A tryptophan on a helix near the end of the chain is the most distinctive residue of our site, and its only aromatic one. Around it lie small hydrophobic side chains, arginines, glutamates and a glycine-rich loop. The target was an Asp23/Gls24 family envelope stress response protein from Nocardiopsis, possibly just one domain of it.

Here is the target: MTGLGHAVARDPGGRTDIPPRVVERVAVQALREVPEAGPARSRVVRAWMSGDNVRLRLRITVRYRRSVTGVADRVRSHVRERVEWATGGRVHHVDIEIAELVR

And here is the starting antibody Fv: VH: QVQLQQSGAELVKPGASVKLSCKASGYTFTRFYMNWVRQRPEQGLEWIGWIRPKSGKTQYNEKFKGKATLTTDTSSSTAYMQLSRLTSEDSAVYFCARHRGLSLLDYWGQGTLVTVSA VL: DIVMTQSPATLSVTPGDRVSLSCRASQSEVLFFHWYQQKSHESPRLLIKYANGLGSGIPSRFSGSGSGSDFTLSINSVEPEDVGVYYCQNLDWSGDTFGAGTKLELK

The predicted pose of the binder on its target:
Amino acid sequence: MTGLGHAVARDPGGRTDIPPRVVERVAVQALREVPEAGPARSRVVRAWMSGDNVRLRLRITVRYRRSVTGVADRVRSHVRERVEWATGGRVHHVDIEIAELVR
Amino acid sequence: QVQLQQSGAELVKPGASVKLSCKASGYTFTRFYMNWVRQRPEQGLEWIGWIRPKSGKTQYNEKFKGKATLTTDTSSSTAYMQLSRLTSEDSAVYFCARHRGLSLLDYWGQGTLVTVSA
Amino acid sequence: DIVMTQSPATLSVTPGDRVSLSCRASQSEVLFFHWYQQKSHESPRLLIKYANGLGSGIPSRFSGSGSGSDFTLSINSVEPEDVGVYYCQNLDWSGDTFGAGTKLELK
């Protein structure tokens, strides 16, 4: 046993004071980094924050002739990683809507 | 109360390696990234890299790849930076700083002076 | 690589002065922009977060403004304890860049 008990005090500054709009900007940037995916024309991202938990909804495009499921999975994984880095919290849901297939 | 306690000053010869430590307390070590920043005499701040203690994932400033190696020991809540093949250009104060969301370095260690001298 | 350009390099002031420090990024939009203060023989401390938010425990005489690539730190009435170096920062996942600093000193 390394000496830590089972009850841990809450981290100072662990609760986010990060505006949801800044979280949304992180999500959009992360989306643009995923090959064969892109932002939809409007309402690209919405973030909801409750304590340390983040929920995201993204509206994306997928390159024509690519696996929509595969691209969406890469978007979900990458966006989660970037947003958890940014917030220090947990992303419970990343809801993805495929708005358009693009050439 | 968040504290980052860094190891003491180092005097080393050119070509040697040194391993600096940063012991964290007052927060859950694995929930935050640890960053390292160099400040050479009369110069500004240079970001070296960060490490995520939970996974061991790292990102380095290209300038420091091959020079710096970041590790952690989560059981002791301690981050480490090894600097290798030291030259006089590596003489500096080295800070650790906790990353709290969206690129904030909200708590900083006191710094460790490294002096590389023949 | 993004370059953060701070001006002026040194600013000499009298207590009570209103001052502004400038930081310009080499890219058209900086998403995560912060200001740090470093007093002599101390570690840096967070001053302004997200361009315009006060850091914890920072006096209200400090304020930040700007967006895109141009940012300003303002002190509406300088006090003697404000002497030090002020750094701007752009940070993202792939890396972090500080400006060269603006030294604030008393006349």

Everything you will hear about structures and binding came from computed models of the complex, not from experiments. Numbering runs sequentially along each chain. I will mark antibody residues VH or VL, and residues without that label belong to the target. A script chose the mutations, and each mutant was built on, and compared with, the best design so far, which I will call the incumbent. The starting antibody could not be placed on the target with confidence.

We began with VH Y27F in CDR-H1, which was predicted to be neutral. It removed only a hydroxyl group, and the antibody still had no reliable pose, so the starting design stayed.

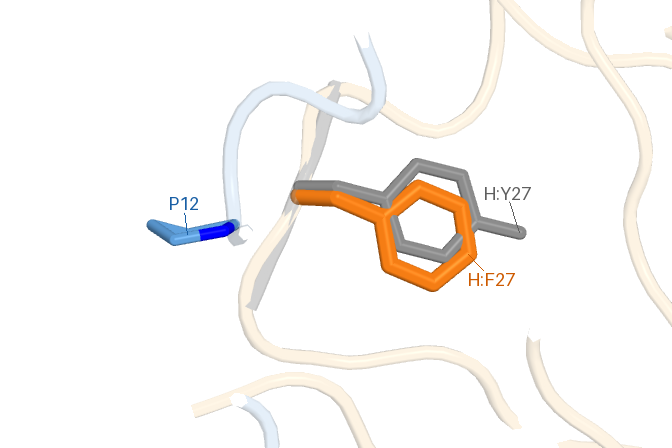
VH Y27F near target Pro12, with the old binder laid onto the new pose; in the close-ups the old side chain is gray, the new one orange and target residues blue. Here and below, any dashes link polar atoms that lie close in one sampled model; the text goes by what most predictions agree on, which may be fewer bonds.

The next mutant combined VH T28Y and Y33V in CDR-H1 with VH G101L in CDR-H3, and together they were predicted to be tolerated. The models remained too uncertain to assign contacts, and the set was dropped.

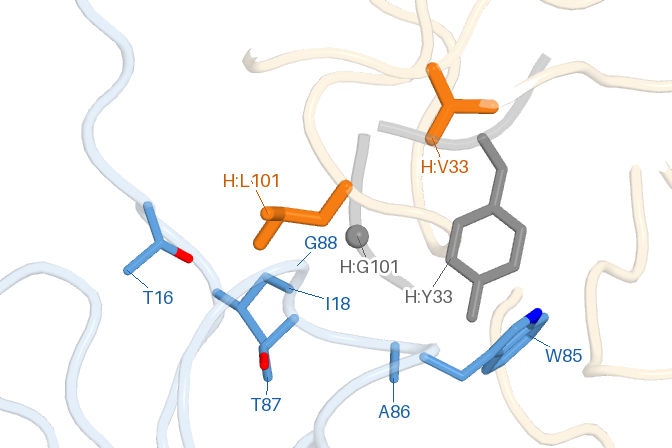
VH G101L and Y33V with target Thr16, Ile18 and Trp85 to Gly88.

For VH K57R in CDR-H2, the prediction was again neutral. Trading one positive side chain for another did not settle the antibody onto the target, so the incumbent was unchanged.

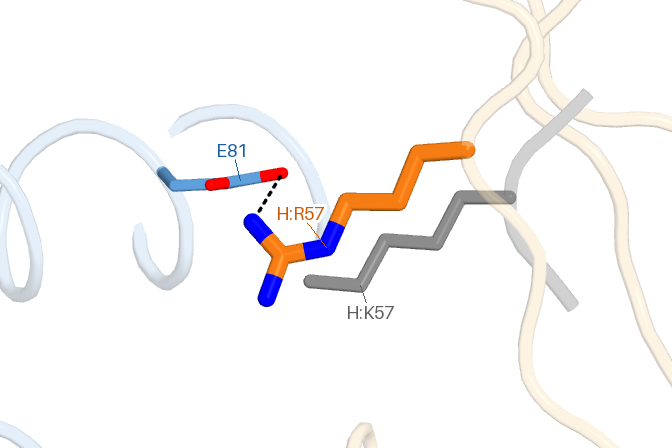
VH K57R beside target Glu81.

VL W93F in CDR-L3 was predicted to be advantageous, and this mutant became the incumbent. A credible pose appeared, with VL Phe93 nestled against Val26, Gln29, Ala30 and Glu33 on one helix and Arg82 and Trp85 on another. A phenyl ring can cover both small hydrophobic residues and the carbon stems of polar ones. I would infer that it fitted between the helices where the larger indole did not.

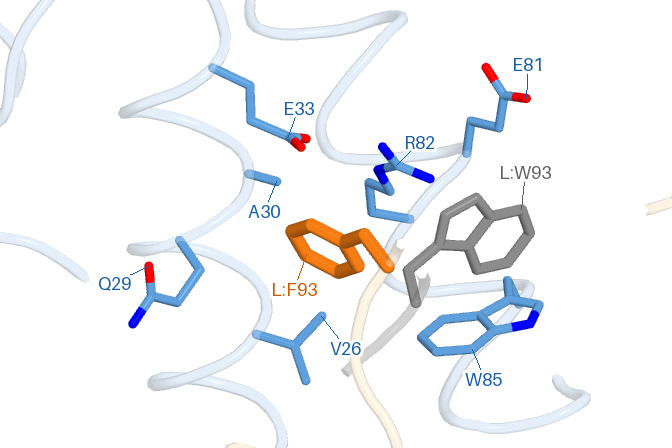
VL W93F among target Val26, Gln29, Ala30, Glu33, Arg82 and Trp85.

Then came VH K57T, VH L102Y and VL L31E, a combination predicted to be damaging. The pose became unreliable, and we kept the incumbent. There, VH Lys57 formed a salt bridge with Glu81, VH Leu102 lay against Ile18 and Val22 with a backbone hydrogen bond to Ala86, and VL Leu31 rested on Arg25 and Gln29. The mutant removed a charge partner and altered both leucines, so we cannot single out a cause.

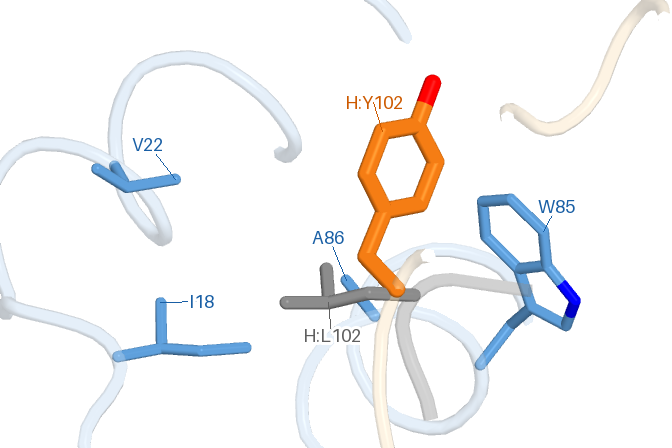
VH L102Y with target Ile18, Val22, Trp85 and Ala86.

VL V30I in CDR-L1 was predicted to be tolerated, with no gain to carry forward. The backbone of VL Val30 had hydrogen-bonded to Arg25. The isoleucine made no lasting contact, but the backbone of VL Leu31 took up a bond to that arginine, perhaps offsetting the losses. These included the VL Glu29 salt bridge to Arg25 and the contact of VL Phe32 with Trp85.

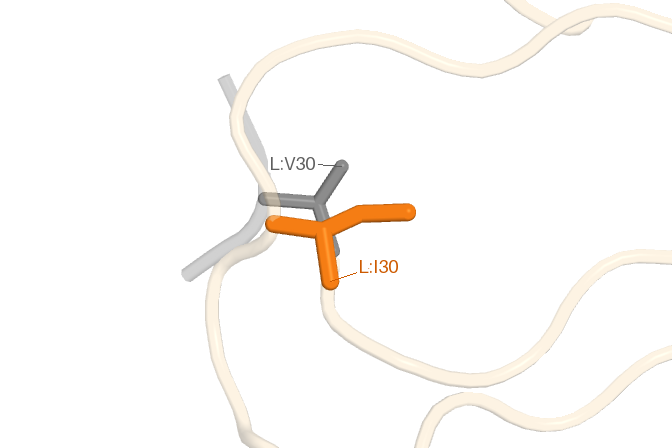
VL V30I, with no target residue close enough to be drawn.

With VH R100Q in CDR-H3, the predicted effect was neutral, and the incumbent stood. The arginine had hydrogen-bonded to the backbone of Arg15, whereas the glutamine leaned on Thr16. New hydrogen bonds joined VH Arg98 to the Gly13 backbone and the VL Leu31 backbone to Arg25. Apparently the target's loop could be held in more than one way.

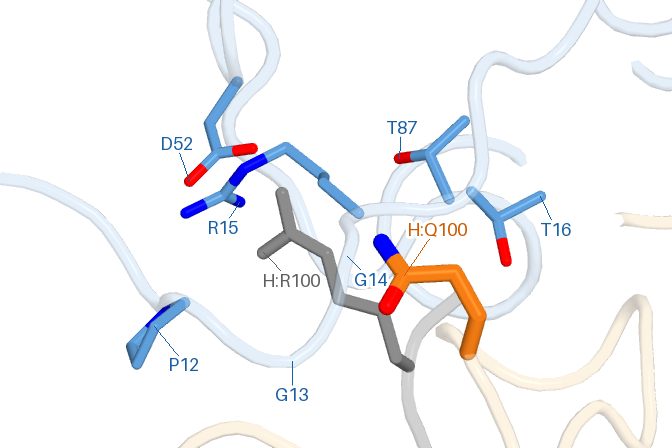
VH R100Q beside the target loop from Pro12 to Thr16.

VL F93K was predicted to be severely damaging and was discarded. The phenylalanine's contacts across both helices gave way to an uncertain pose. Lysine might look like a partner for Glu33, but a flexible, charged chain is probably a poor substitute for a flat ring beside Val26, Ala30 and Trp85.

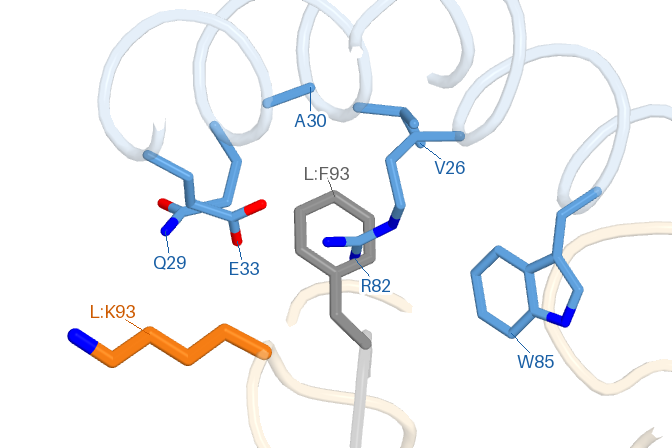
VL F93K with target Val26, Gln29, Ala30, Glu33, Arg82 and Trp85.

The models predicted VH Y33R to be tolerated, though it was not adopted. The tyrosine had packed against Trp85, and the arginine instead hydrogen-bonded to that residue's backbone. As the pose shifted, VH Gln59 gained a hydrogen bond to Trp85, while the VH Lys57 bridge to Glu81 and the VL Phe32 contact with Trp85 disappeared. The exchanges seem to have balanced out.

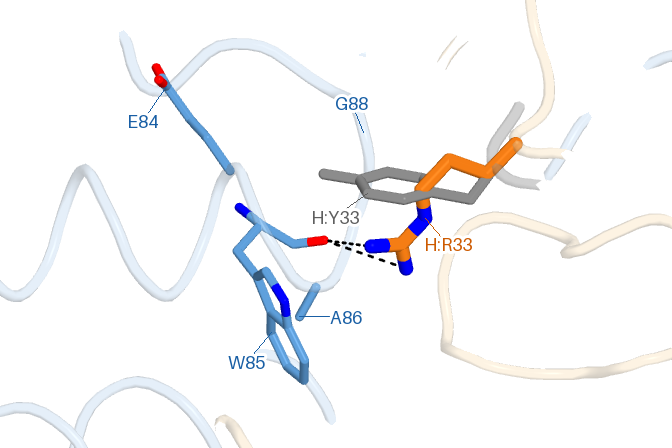
VH Y33R with target Glu84, Trp85, Ala86 and Gly88.

VL L31A in CDR-L1 was predicted to be damaging, so the leucine stayed. It had lain along Arg25 and Gln29, and with alanine the antibody could no longer be placed reliably. Long polar side chains offer greasy stems to pack against, and a methyl group was presumably too short to reach them.

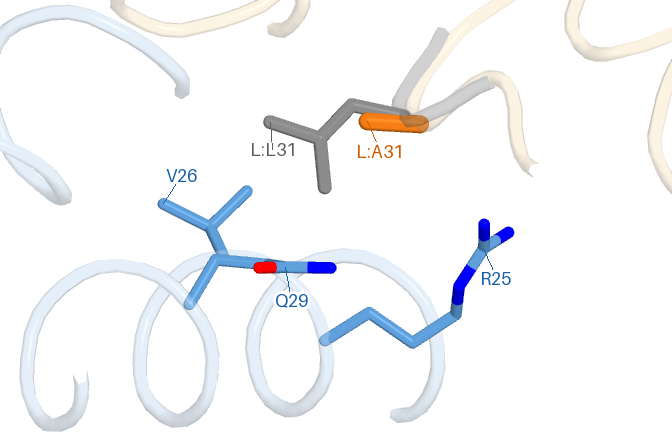
VL L31A near target Arg25, Val26 and Gln29, with the mutant laid onto the earlier design's pose.

Next, VH Y33R returned alongside VH R100Y and S103K, and the prediction was severely damaging. No dependable pose survived, and the mutant was dropped. In the incumbent, VH Tyr33 met Trp85, VH Arg100 bonded to the Arg15 backbone, and VH Ser103 just grazed Ala86. Since VH Y33R alone had been tolerated, suspicion falls on the bulky CDR-H3 replacements or on the combination.

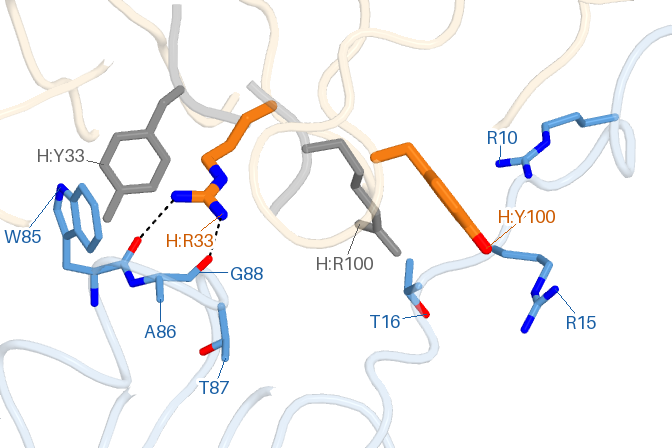
VH R100Y and Y33R with target Arg10, Arg15, Thr16 and Trp85 to Gly88.

Together, VL E29Y, L91K and F93Y were predicted to be damaging, and they too were left behind. The incumbent had a salt bridge from VL Glu29 to Arg25, with VL Leu91 and VL Phe93 both against Trp85, whereas the mutant had no trustworthy pose. Putting a charge and a hydroxyl near that indole may have been costly, but so may removing the bridge.

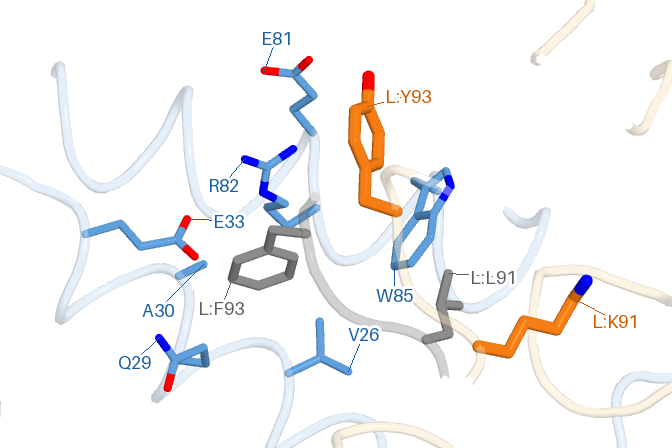
VL F93Y and L91K with target Val26, Ala30, Glu33, Arg82 and Trp85.

For VL F93D, the predicted effect was severely damaging, and the incumbent held. Again the packing between the helices was lost along with the pose. Aspartate is short and costly to bury, and Arg82 evidently offered no rescue. With either charge faring so badly, the likely requirement here was a nonpolar ring of the right size.

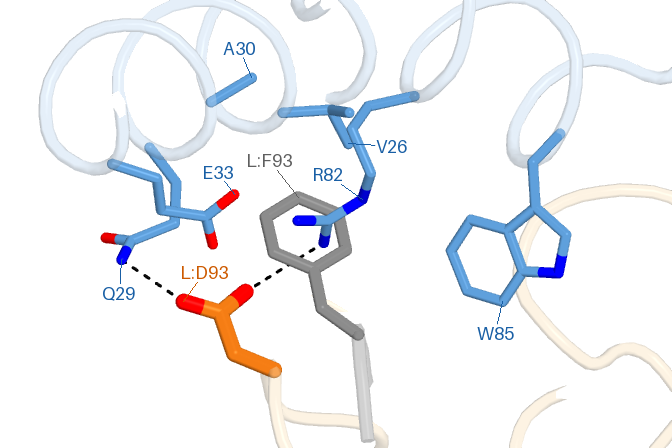
VL F93D with target Val26, Gln29, Ala30, Glu33, Arg82 and Trp85.

In CDR-H3, VH R100K, G101Q and S103G were jointly predicted to be advantageous, giving us a new incumbent. VH Gly101 had only brushed Ile18 and Ala86 to Gly88. The glutamine packed against Arg15 and Ile18 and hydrogen-bonded to the backbones of Thr16 and Thr87, a job that suits an amide. VH Lys100 merely skimmed Gly13 to Thr16, without the arginine's hydrogen bond, and VH Gly103 gave up the serine's light touch on Ala86.

The pose also shifted, bringing VH Arg31 and VH Phe32 onto Arg15, though that put like charges close together. VL Glu29 and VL Val30 let go of Arg25, and VL Lys49 lost a salt bridge to Asp17. The glutamine is a tempting explanation, but the credit belongs to the set.

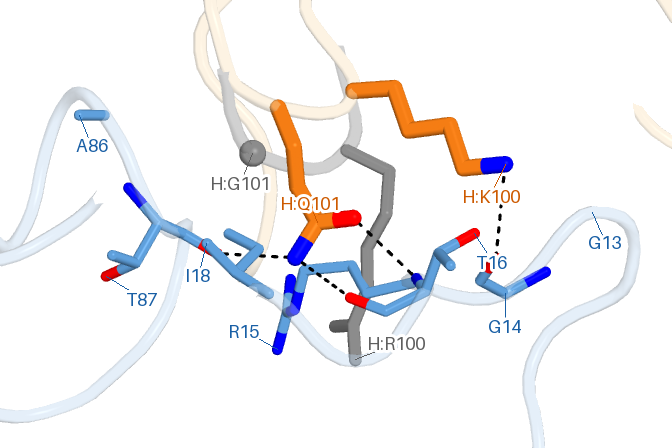
VH G101Q and R100K with target Gly13 to Thr16, Ile18, Ala86 and Thr87.

VH Q101W was predicted to be damaging and was not kept. The tryptophan packed only against Thr87, giving up the glutamine's hydrogen bonds and its contacts with Arg15 and Ile18. The pose moved, and VH Arg31, VH Phe32 and VH Arg98 lost interactions with the target's loop. A bulky ring apparently could not replace a slender amide among those backbone groups.

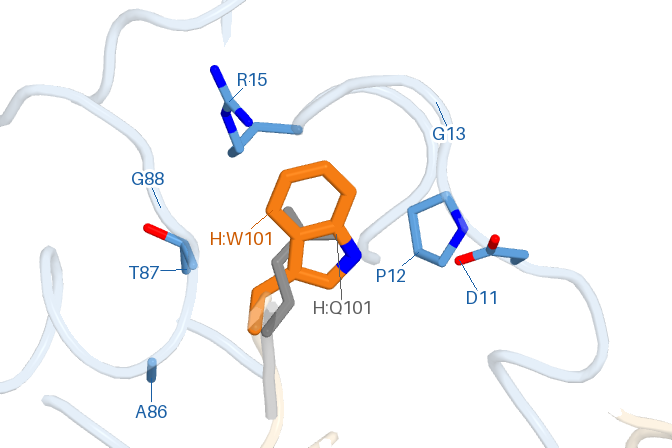
VH Q101W near target Arg15 and Ala86 to Gly88, with the old binder laid onto the new pose.

VH L105F, also in CDR-H3, was predicted to be advantageous, and it joined the incumbent. Neither side chain touched the target consistently, and VH Gln101 actually lost its hydrogen bond to the Thr87 backbone. The contacts do not explain this gain, although an effect on the antibody's own packing is conceivable.

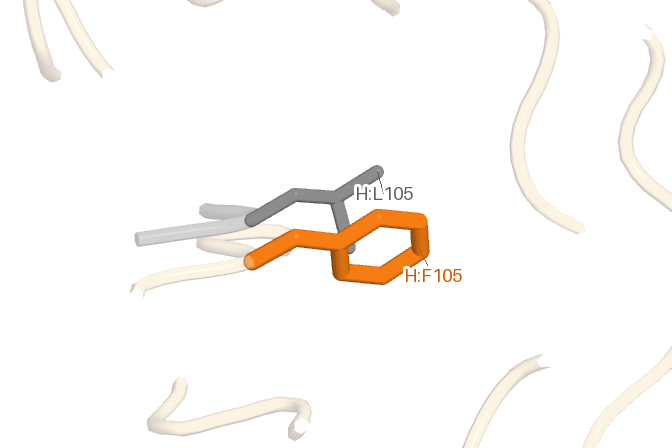
VH L105F, with no target residue near enough to be drawn.

The combination of VH H99Q, VL L91M and VL D96S was predicted to be tolerated, leaving the incumbent in place. VH Gln99 made less contact with Trp85 than the histidine had, VL Met91 preserved the leucine's packing there, and VL position 96 still had no steady partner. VL Glu29 regained its bridge to Arg25. Against that, VH Phe32 left Arg15, VH Arg52 lost its bridge to Glu84, and VH Gln101 lost a hydrogen bond to Thr16.

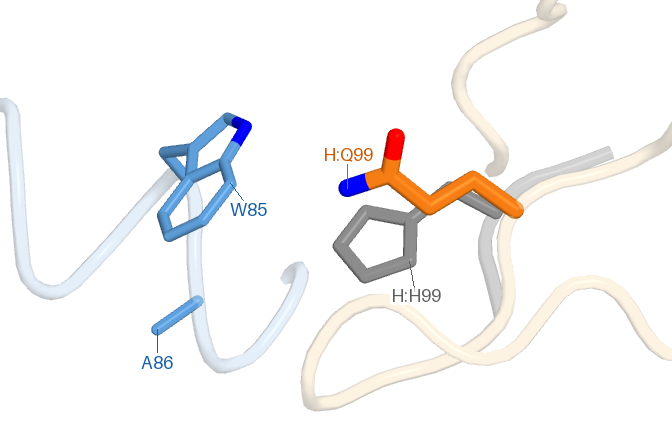
VH H99Q beside target Trp85 and Ala86.

VL F32V in CDR-L1 was predicted to be damaging, so the phenylalanine remained. Its ring had covered Val22 and Val26, while valine scarcely reached Val22. In the shifted pose, VH Tyr27 and VH Thr28 found Asp11, but VH Arg31 and VH Phe32 came away from Arg15. The smaller side chain probably left too much of the hydrophobic helix face uncovered.

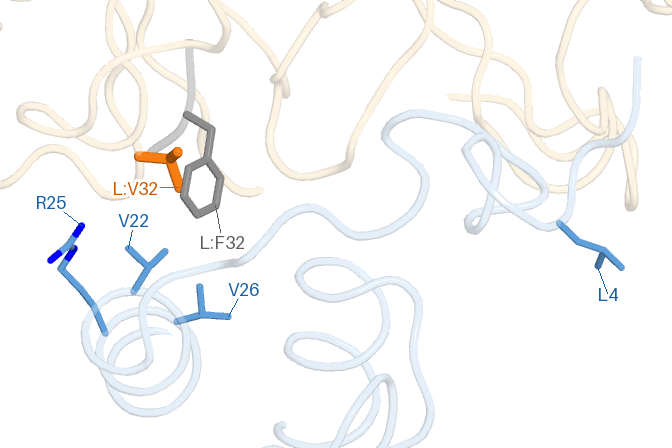
VL F32V with target Leu4, Val22, Arg25 and Val26.

That left a best design carrying VL W93F and VH R100K, G101Q, S103G and L105F. It was predicted to be far better than the start, although its modelled interface was only moderately confident.

Here is its sequence: VH: QVQLQQSGAELVKPGASVKLSCKASGYTFTRFYMNWVRQRPEQGLEWIGWIRPKSGKTQYNEKFKGKATLTTDTSSSTAYMQLSRLTSEDSAVYFCARHKQLGLFDYWGQGTLVTVSA VL: DIVMTQSPATLSVTPGDRVSLSCRASQSEVLFFHWYQQKSHESPRLLIKYANGLGSGIPSRFSGSGSGSDFTLSINSVEPEDVGVYYCQNLDFSGDTFGAGTKLELK

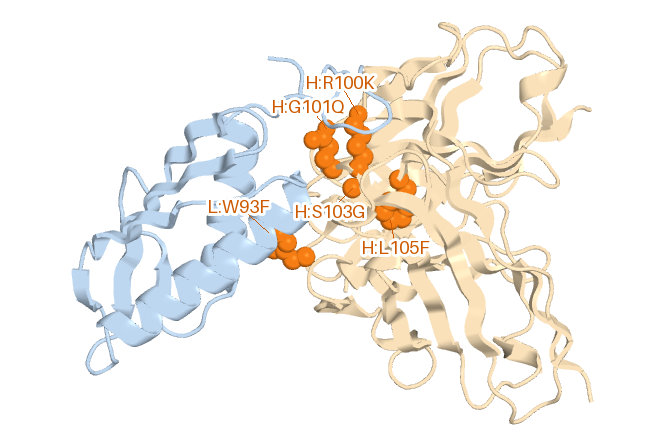
The whole final complex, with the target pale blue, the binder pale orange and the side chains that differ from the start as orange spheres.

So what did this target want? Above all, the predictions favored nonpolar cover for Trp85 and the neighboring helix. Phenylalanine at VL 93 spanned both helices, phenylalanine at VL 32 covered the valines, and VH Leu102 met Ile18, Val22 and Ala86. VH Tyr33, VH Trp50, VH His99 and VL Leu91 also surrounded Trp85, with some latitude for substitution. Leucine was preferred to alanine at VL 31, beside Arg25.

Along the loop at Arg15 and Thr16, the models favored a slim hydrogen-bonding side chain, glutamine at VH 101, which came with lysine at VH 100 and glycine at VH 103. Phenylalanine at VH 105 helped without a steady target contact. VH Arg31, VH Arg52 and VH Lys57 paired with Asp52, Glu84 and Glu81, though salt bridges could be lost without a net predicted penalty. The things to avoid, on these predictions, were a charge or tryptophan at VL 93, tryptophan at VH 101, and smaller side chains at VL 31 and VL 32.